Biochemist: A methionine juts from a helix beside an open strand edge on our target, a bacterial bifunctional nuclease family protein. The partner is a 72-residue minibinder.

Target: MSKLVEAEVAKVVISQVTEGQLVWLREKGKGEKGRRFVIVIGIFEALAMRRAMMGEAPPRPQTHELIYRILDGLNAQVERVTVSDLRDNTFYAVLTLRVGDKTVEIDARPSDALTIAVHYRVPVFVSEKVFREAAE

Starting binder: MSREILKEILEVILSDPEFKNGGTKEIIYLDEDKPIFIKLSSETFKELKEIASDDPDDEDLEKILKILEELQ

Predicted structure:
């Protein structure tokens, strides 16, 4: 199993005239020397991440806010998000939850998992494999 | 605005192509959980790119910073 490296969402670039929006991830605590890479996501996912980053709540809960309400209502605690793999230009992520004494791991798109991590301010990890293959 | 944040914004400006009217480019940066939000019109993007592309000196960087601070 590949070693995990703590990382963070560094910036998000949204361009409403393009189909792909950019989420930059970077090694945490390494400054300019840290490795970094980009994940391309859709506009709706990027707007959800913007809301999470800005601490904004829309007037009616949208899909991601509904997810937060479901997790909160079930007393599920988000522990971490891991960008675990890169295969055939597709990034994979795992959302790790704690429900009572149980740990639950959920396969997720990185866009959704990272948005949840930003909303709850929980750690993000990236496998060494992903950094090696995606970092320039 | 810190030097690190300015560098991140300049990276976007220098790497991305210019775009036409009706579009915007948004950059959201987290500085130790504090969000920085920059929204650029096509005109402002072009202006900043022109200033930044010719090996900007300290005067050029101050001009860029002033423009960015007025967008906040």
């Amino acid at each position: 199993m590949s070693k995990l490296v703590e990382a963070e969402v560094a910036k998000v670039v949204i361009s409403q005239v393009t189909e792909g929006q950019l989420v930059w991830l970077r090694e945490k605590g390494k400054g300019e020397k840290g490795r970094r890479f980009v994940i391309v996501i859709g506009i709706f996912e990027a707007l959800a991440m913007r809301r999470a980053m800005m601490g904004e709540a829309p007037p009616r809960p949208q899909t991601h806010e509904l997810i937060y309400r479901i997790l909160d209502g079930l007393n599920a605690q988000v522990e971490r998000v891991t960008v675990s793999d890169l295969r055939d230009n597709t990034f994979y992520a795992v959302l790790t939850l704690r429900v009572g004494d149980k740990t639950v791991e959920i396969d997720a798109r990185p866009s959704d998992a990272l948005t949840i991590a930003v909303h709850y301010r929980v750690p993000v990890f990236v496998s060494e494999k992903v950094f090696r293959e995606a970092a320039e | 605005m810190s030097r690190e944040i300015l560098k991140e914004i300049l990276e976007v400006i220098l790497s991305d192509p210019e775009f036409k009217n009706g579009g915007t480019k948004e950059i959201i940066y987290l500085d130790e959980d504090k969000p920085i939000f920059i929204k650029l019109s096509s005109e402002t993007f072009k202006e900043l790119k022109e200033i930044a592309s010719d090996d900007p000196d300290d005067e050029d960087l101050e001009k860029i910073l002033k423009i960015l601070e007025e967008l906040q």

How do they meet?

Structural biologist: That methionine is target M53, covered by binder I28, L30 and P35. The binder's first strand pairs with the target backbone at A10, V12 and I14, while its first helix offers acidic side chains to target K11, R26 and R36. Every structure and change in binding here is predicted, not measured.

Biochemist: What does E11K/E26K/L30M do to the binder?

Structural biologist: Binder E11 forms salt bridges with target K11 and R36, binder E26 with target R50, and binder L30 rests on target M53. Computed binding goes down sharply, and no reliable pose emerges. Lysines facing positive residues probably bring repulsion, though the methionine's share is unknown.

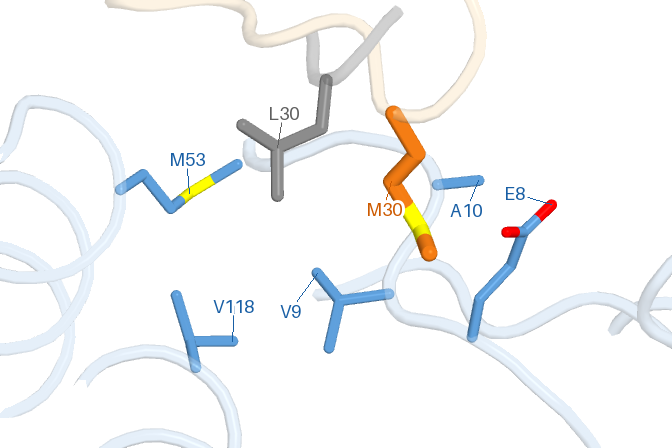
L30M overlaid on the earlier pose near target A10, M53 and V118, with the old side chain gray, the new orange and target residues blue. Only one of the repeated predictions is pictured each time, with dashes for its possible hydrogen bonds; some don't hold up in repeat predictions, and the text doesn't count them.

Biochemist: And aromatics along the strand, E26W/Y29W/L30Y?

Structural biologist: Besides the binder's E26 and L30, this replaces its Y29, which lies against target K11. The mutant underperforms badly in silico, with no dependable placement. Bulkier rings may crowd the paired strands, and tryptophan cannot keep the salt bridge to target R50.

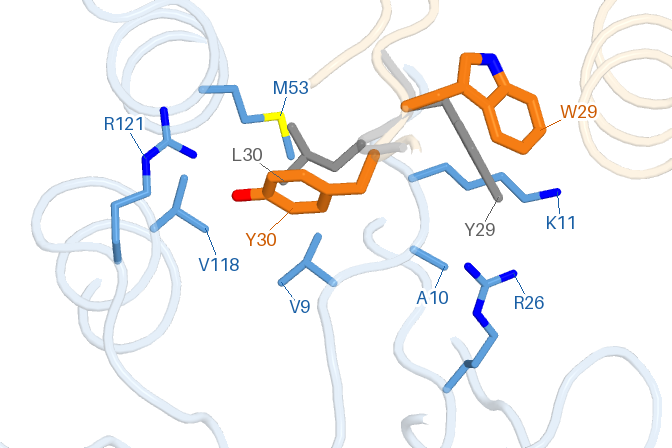
L30Y and Y29W near target K11, R26, M53 and V118.

Biochemist: What about E4Q/I28M?

Structural biologist: Binder E4 has no lasting contact, whereas binder I28 nestles among target V12, I14, R50 and M53. This is a poorer predicted binder. Methionine keeps those neighbors and glutamine grazes target E32, so contacts do not explain it.

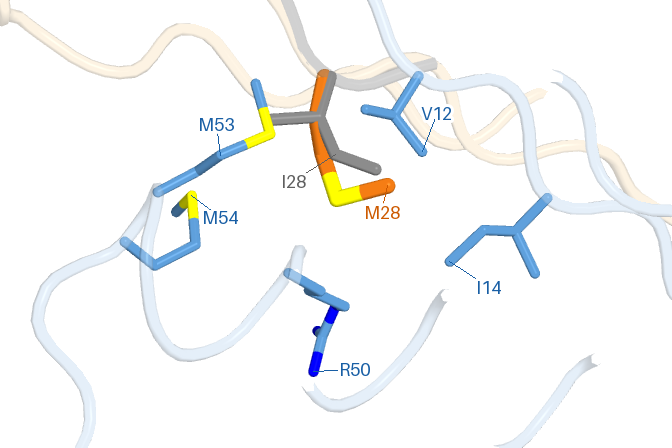
I28M among target V12, I14, R50 and M53.

Biochemist: How does I28V/L30F/P35V fare?

Structural biologist: All three original residues touch target M53, and binder P35 also reaches target M54. Computed binding goes down, and the pose becomes uncertain. Reshaping the whole cluster may spoil its fit around the methionines.

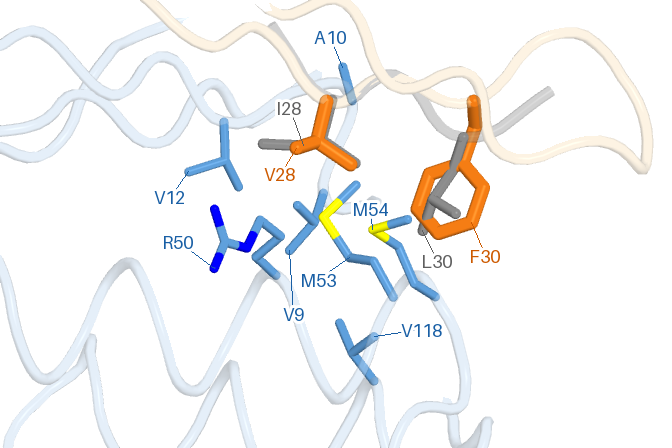
I28V and L30F near target V12, R50, M53 and M54.

Biochemist: And F19K/G23P/E26L?

Structural biologist: Binder F19 and G23 only brush target V17, while binder E26 pairs with target R50. The result is a much poorer predicted binder, without a trustworthy pose. Leucine offers arginine no polar partner, and the other substitutions could disturb the approach to the binder's strand.

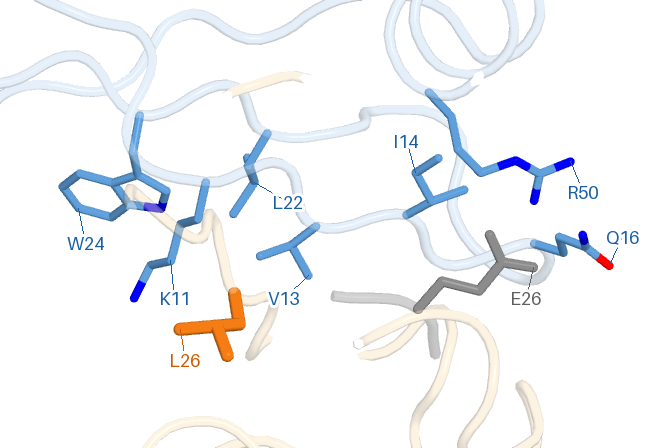
E26L overlaid on the earlier pose near target I14, Q16 and R50.

Biochemist: What happens with E8D/P17E?

Structural biologist: Binder E8 bridges to target K11, R26 and R36, while binder P17 makes no regular contact. Computed binding goes up, and this becomes the parent sequence. The shorter aspartate packs and pairs with target K11 alone, and binder E17 stays off the interface. Contacts give no obvious reason, and neither substitution can take sole credit.

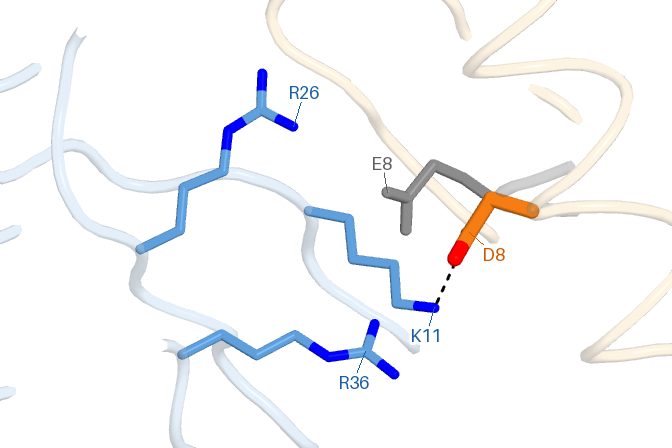
E8D beside target K11, R26 and R36.

Biochemist: From that parent sequence, K25F/E26Q/Y29S?

Structural biologist: The binder's K25 lies on target V13, its E26 pairs with R50, and its Y29 covers K11. The mutant underperforms in silico. Phenylalanine moves to target S15, glutamine hydrogen-bonds to target R50, and serine scarcely reaches target K11. Binder L30 also leaves target M53, so weaker packing along the strand may be responsible.

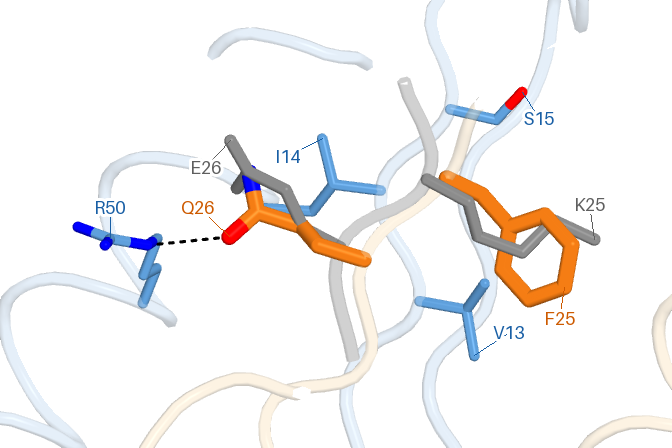
E26Q and K25F near target V13, I14, S15 and R50.

Biochemist: And D16G/K25F/E69D?

Structural biologist: Of these binder residues, only K25 steadily touches the target, at V13. Computed binding is essentially unchanged, and the parent sequence stays. The ring settles on target S15, and binder T24 loses a hydrogen bond to target Q16. Phenylalanine seems tolerable in this combination.

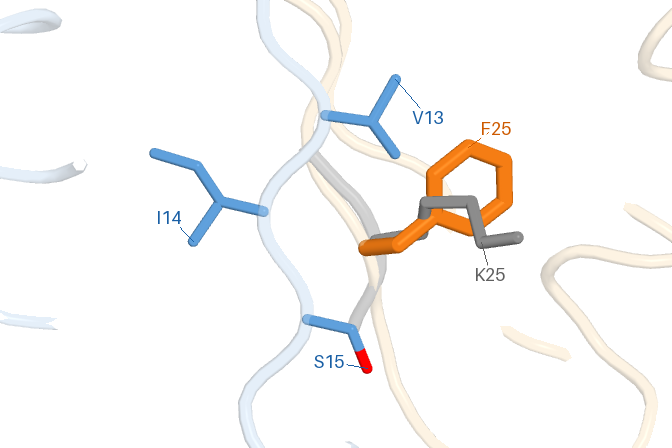
K25F beside target V13, I14 and S15.

Biochemist: What of D8A/K25L?

Structural biologist: Binder D8 holds target K11 by a salt bridge, and binder K25 rests on target V13. This one is a poorer predicted binder. Leucine spans target V13 and S15, but alanine hardly meets K11. Losing that acid may be the cost, even though binder E11 picks up bridges to target K11 and R36.

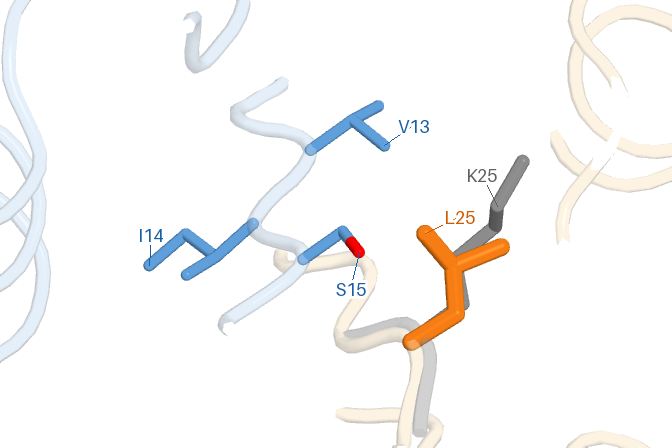
K25L beside target V13, I14 and S15.

Biochemist: How about V12A/E32Y in the binder?

Structural biologist: Its V12 just grazes target K11, and its E32 sits in a loop without stable target contact. Computed binding goes down steeply, leaving no credible pose. Such sparse contacts cannot explain that, though the valine might help seat the binder's helix against its own strand.

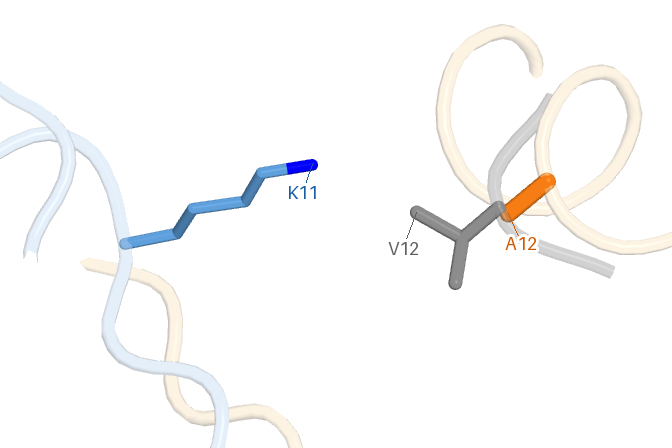
Binder V12A near target K11.

Biochemist: And F19G/Y29S?

Structural biologist: Binder F19 has no steady target partner in this parent sequence, while binder Y29 leans on target K11. The mutant heavily underperforms in silico and cannot be placed with confidence. Removing both rings could cost internal support as well as cover for the lysine's hydrocarbon stem.

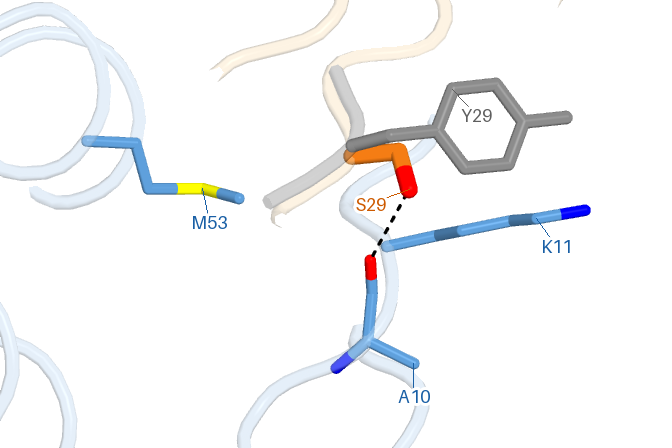
Y29S near target A10, K11 and M53.

Biochemist: What does G22I/T24R/I28V give?

Structural biologist: Binder G22 is clear of the target, binder T24 hydrogen-bonds to target Q16, and binder I28 fills the hydrophobic patch. Computed binding goes down. The new isoleucine skims target V17 and arginine lies along target Q16, but valine no longer packs against target V12 and I14. The smaller side chain may underfill that space.

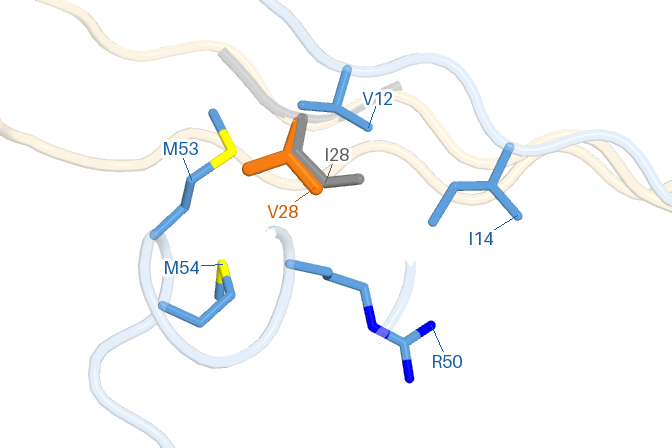
I28V among target V12, I14, R50 and M53.

Biochemist: And E26Q/K46F/D57T?

Structural biologist: Binder E26 has its salt bridge to target R50, while binder K46 and D57 lie off the interface. The mutant outperforms in silico and becomes the parent sequence. Glutamine keeps the backbone bond to target I14 and hydrogen-bonds to R50, suggesting that a neutral polar partner suffices. Binder E18 gains target V17 and binder K25 gains target S15, although binder I28 slips off target I14. The two remote substitutions could also contribute.

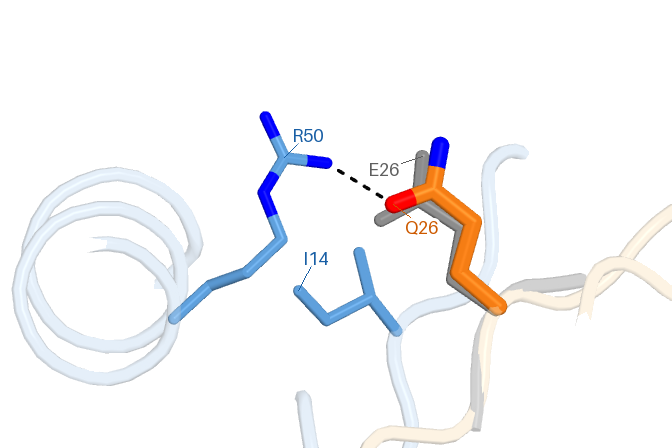
E26Q with target I14 and R50.

Biochemist: On that background, K7L/F19G/K25F?

Structural biologist: Binder K7 and F19 have no persistent target contacts, while binder K25 now spans target V13 and S15. It is a far poorer predicted binder. The pose shifts, the new ring meets target S15 and V17, and binder L30 loses target M53. Glycine in a helix may loosen the fold, but its effect is not isolated.

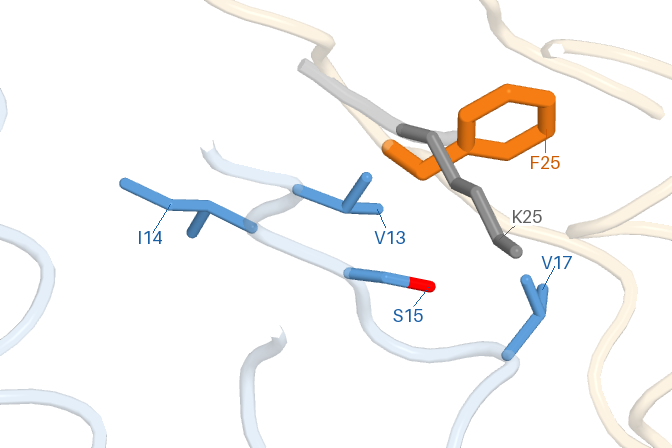
K25F near target V13, S15 and V17.

Biochemist: What about F19G/Y29S/D33P?

Structural biologist: Binder F19 is off the interface, binder Y29 covers target K11, and binder D33 brushes target R121. Computed binding goes down a long way. Serine makes only glancing contacts, proline has no steady partner, and binder L30 and P35 both leave target M53. Every mutant replacing binder F19 so far fares much worse, hinting at a structural role, though each carries other substitutions.

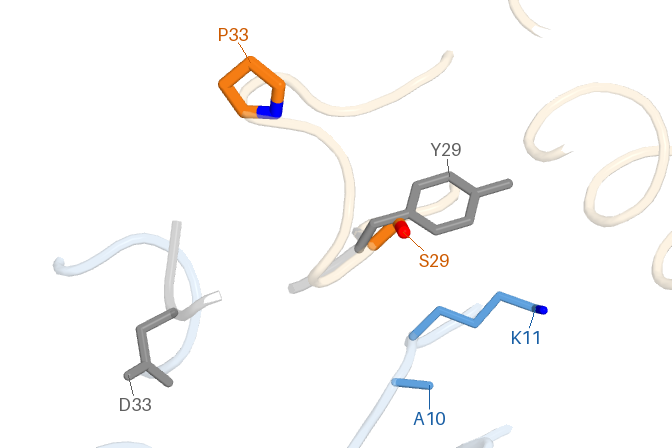
Y29S and D33P with target A10 and K11.

Biochemist: And two prolines, K20P/D55P?

Structural biologist: Neither binder K20, in a helix, nor binder D55, in a loop, consistently touches the target. The mutant underperforms in silico by a wide margin. Binder P20 meets target V17, but the binder's E18, K25 and I27 lose their packing on target V17, S15 and V13, respectively. Proline may distort the short helix and unsettle the adjoining strand.

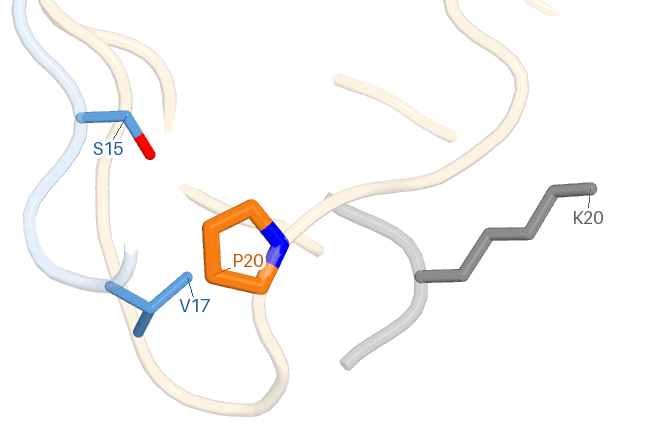
K20P near target S15 and V17, with the old binder overlaid on the new pose.

Biochemist: How does K25F/I36V do?

Structural biologist: Binder K25 lies across target V13 and S15, while binder I36 has no settled target contact. Computed binding goes down markedly. The ring keeps only target S15, and binder E18 loses target V17. Since K25F is tolerated in an earlier combination, the changed background or weaker internal packing from valine may matter.

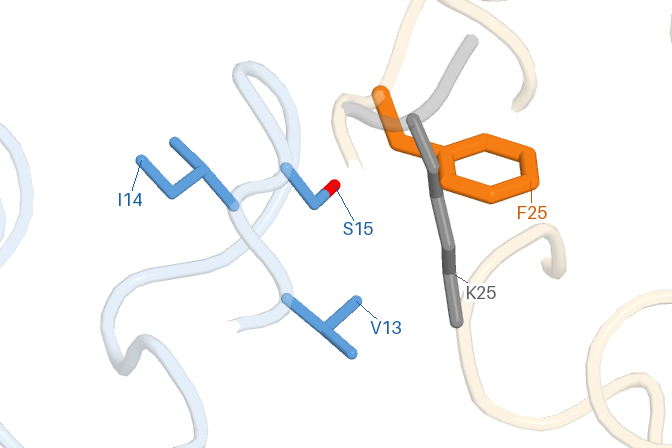
K25F next to target V13, I14 and S15.

Biochemist: And T24Y/I28L/L30W?

Structural biologist: Binder T24 lightly touches target I14, S15 and Q16, binder I28 packs against target R50 and M53, and binder L30 against M53. This is a much poorer predicted binder. Yet tyrosine bonds with target Q16, leucine adds target V12 and M54, and tryptophan reaches target V9, V118 and R121. Binder E4 loses its bridge to target R26, but contacts hardly explain so large a drop.

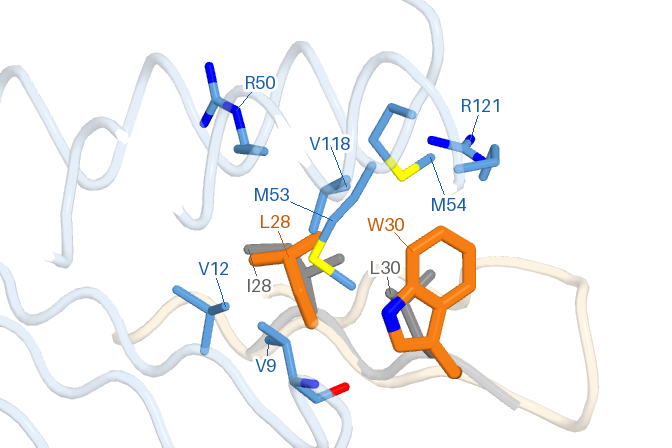
I28L and L30W near target V9, M53, M54, V118 and R121.

Biochemist: Which design is best overall?

Structural biologist: The one carrying E8D/P17E/E26Q/K46F/D57T, a far better predicted binder than the start, with a confidently modelled interface.

Final binder: MSREILKDILEVILSDEEFKNGGTKQIIYLDEDKPIFIKLSSETFFELKEIASDDPTDEDLEKILKILEELQ

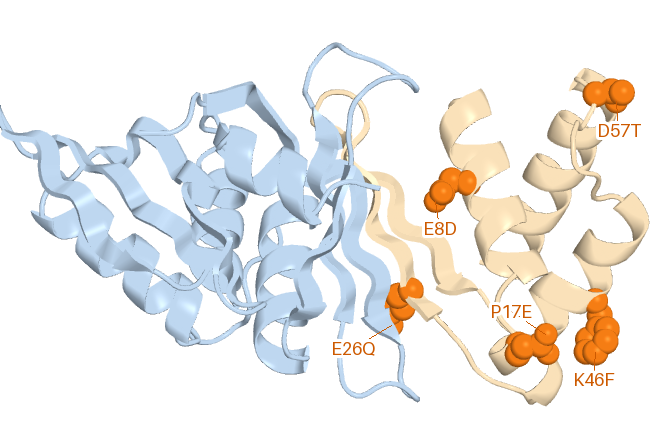
The final complex, with the target pale blue, the binder pale orange and side chains that differ from the start as orange spheres.

Biochemist: So what does this target want?

Structural biologist: The predictions favor a strand whose positions 26, 28 and 30 pair with the backbone of target I14, V12 and A10. Around target M53 and M54, they favor the binder's hydrophobic I28, L30, P35 and F37. Target R50 suits a polar acceptor at binder position 26, glutamine in the best design. Target K11 suits an acid at binder position 8 and tyrosine at 29, while binder E4 pairs with target R26. Binder K25 and I27 cover target V13, and binder E18 meets target S15 and V17.

Since substitutions come in groups, the cautions are inferences. The predictions disfavor lysines facing the target's basic residues, hydrophobic residues at binder position 26, larger rings at 30, and replacing binder I28 or Y29. They also argue against removing binder F19 or putting proline at binder position 20: residues with little target contact may still hold the binding strand in place.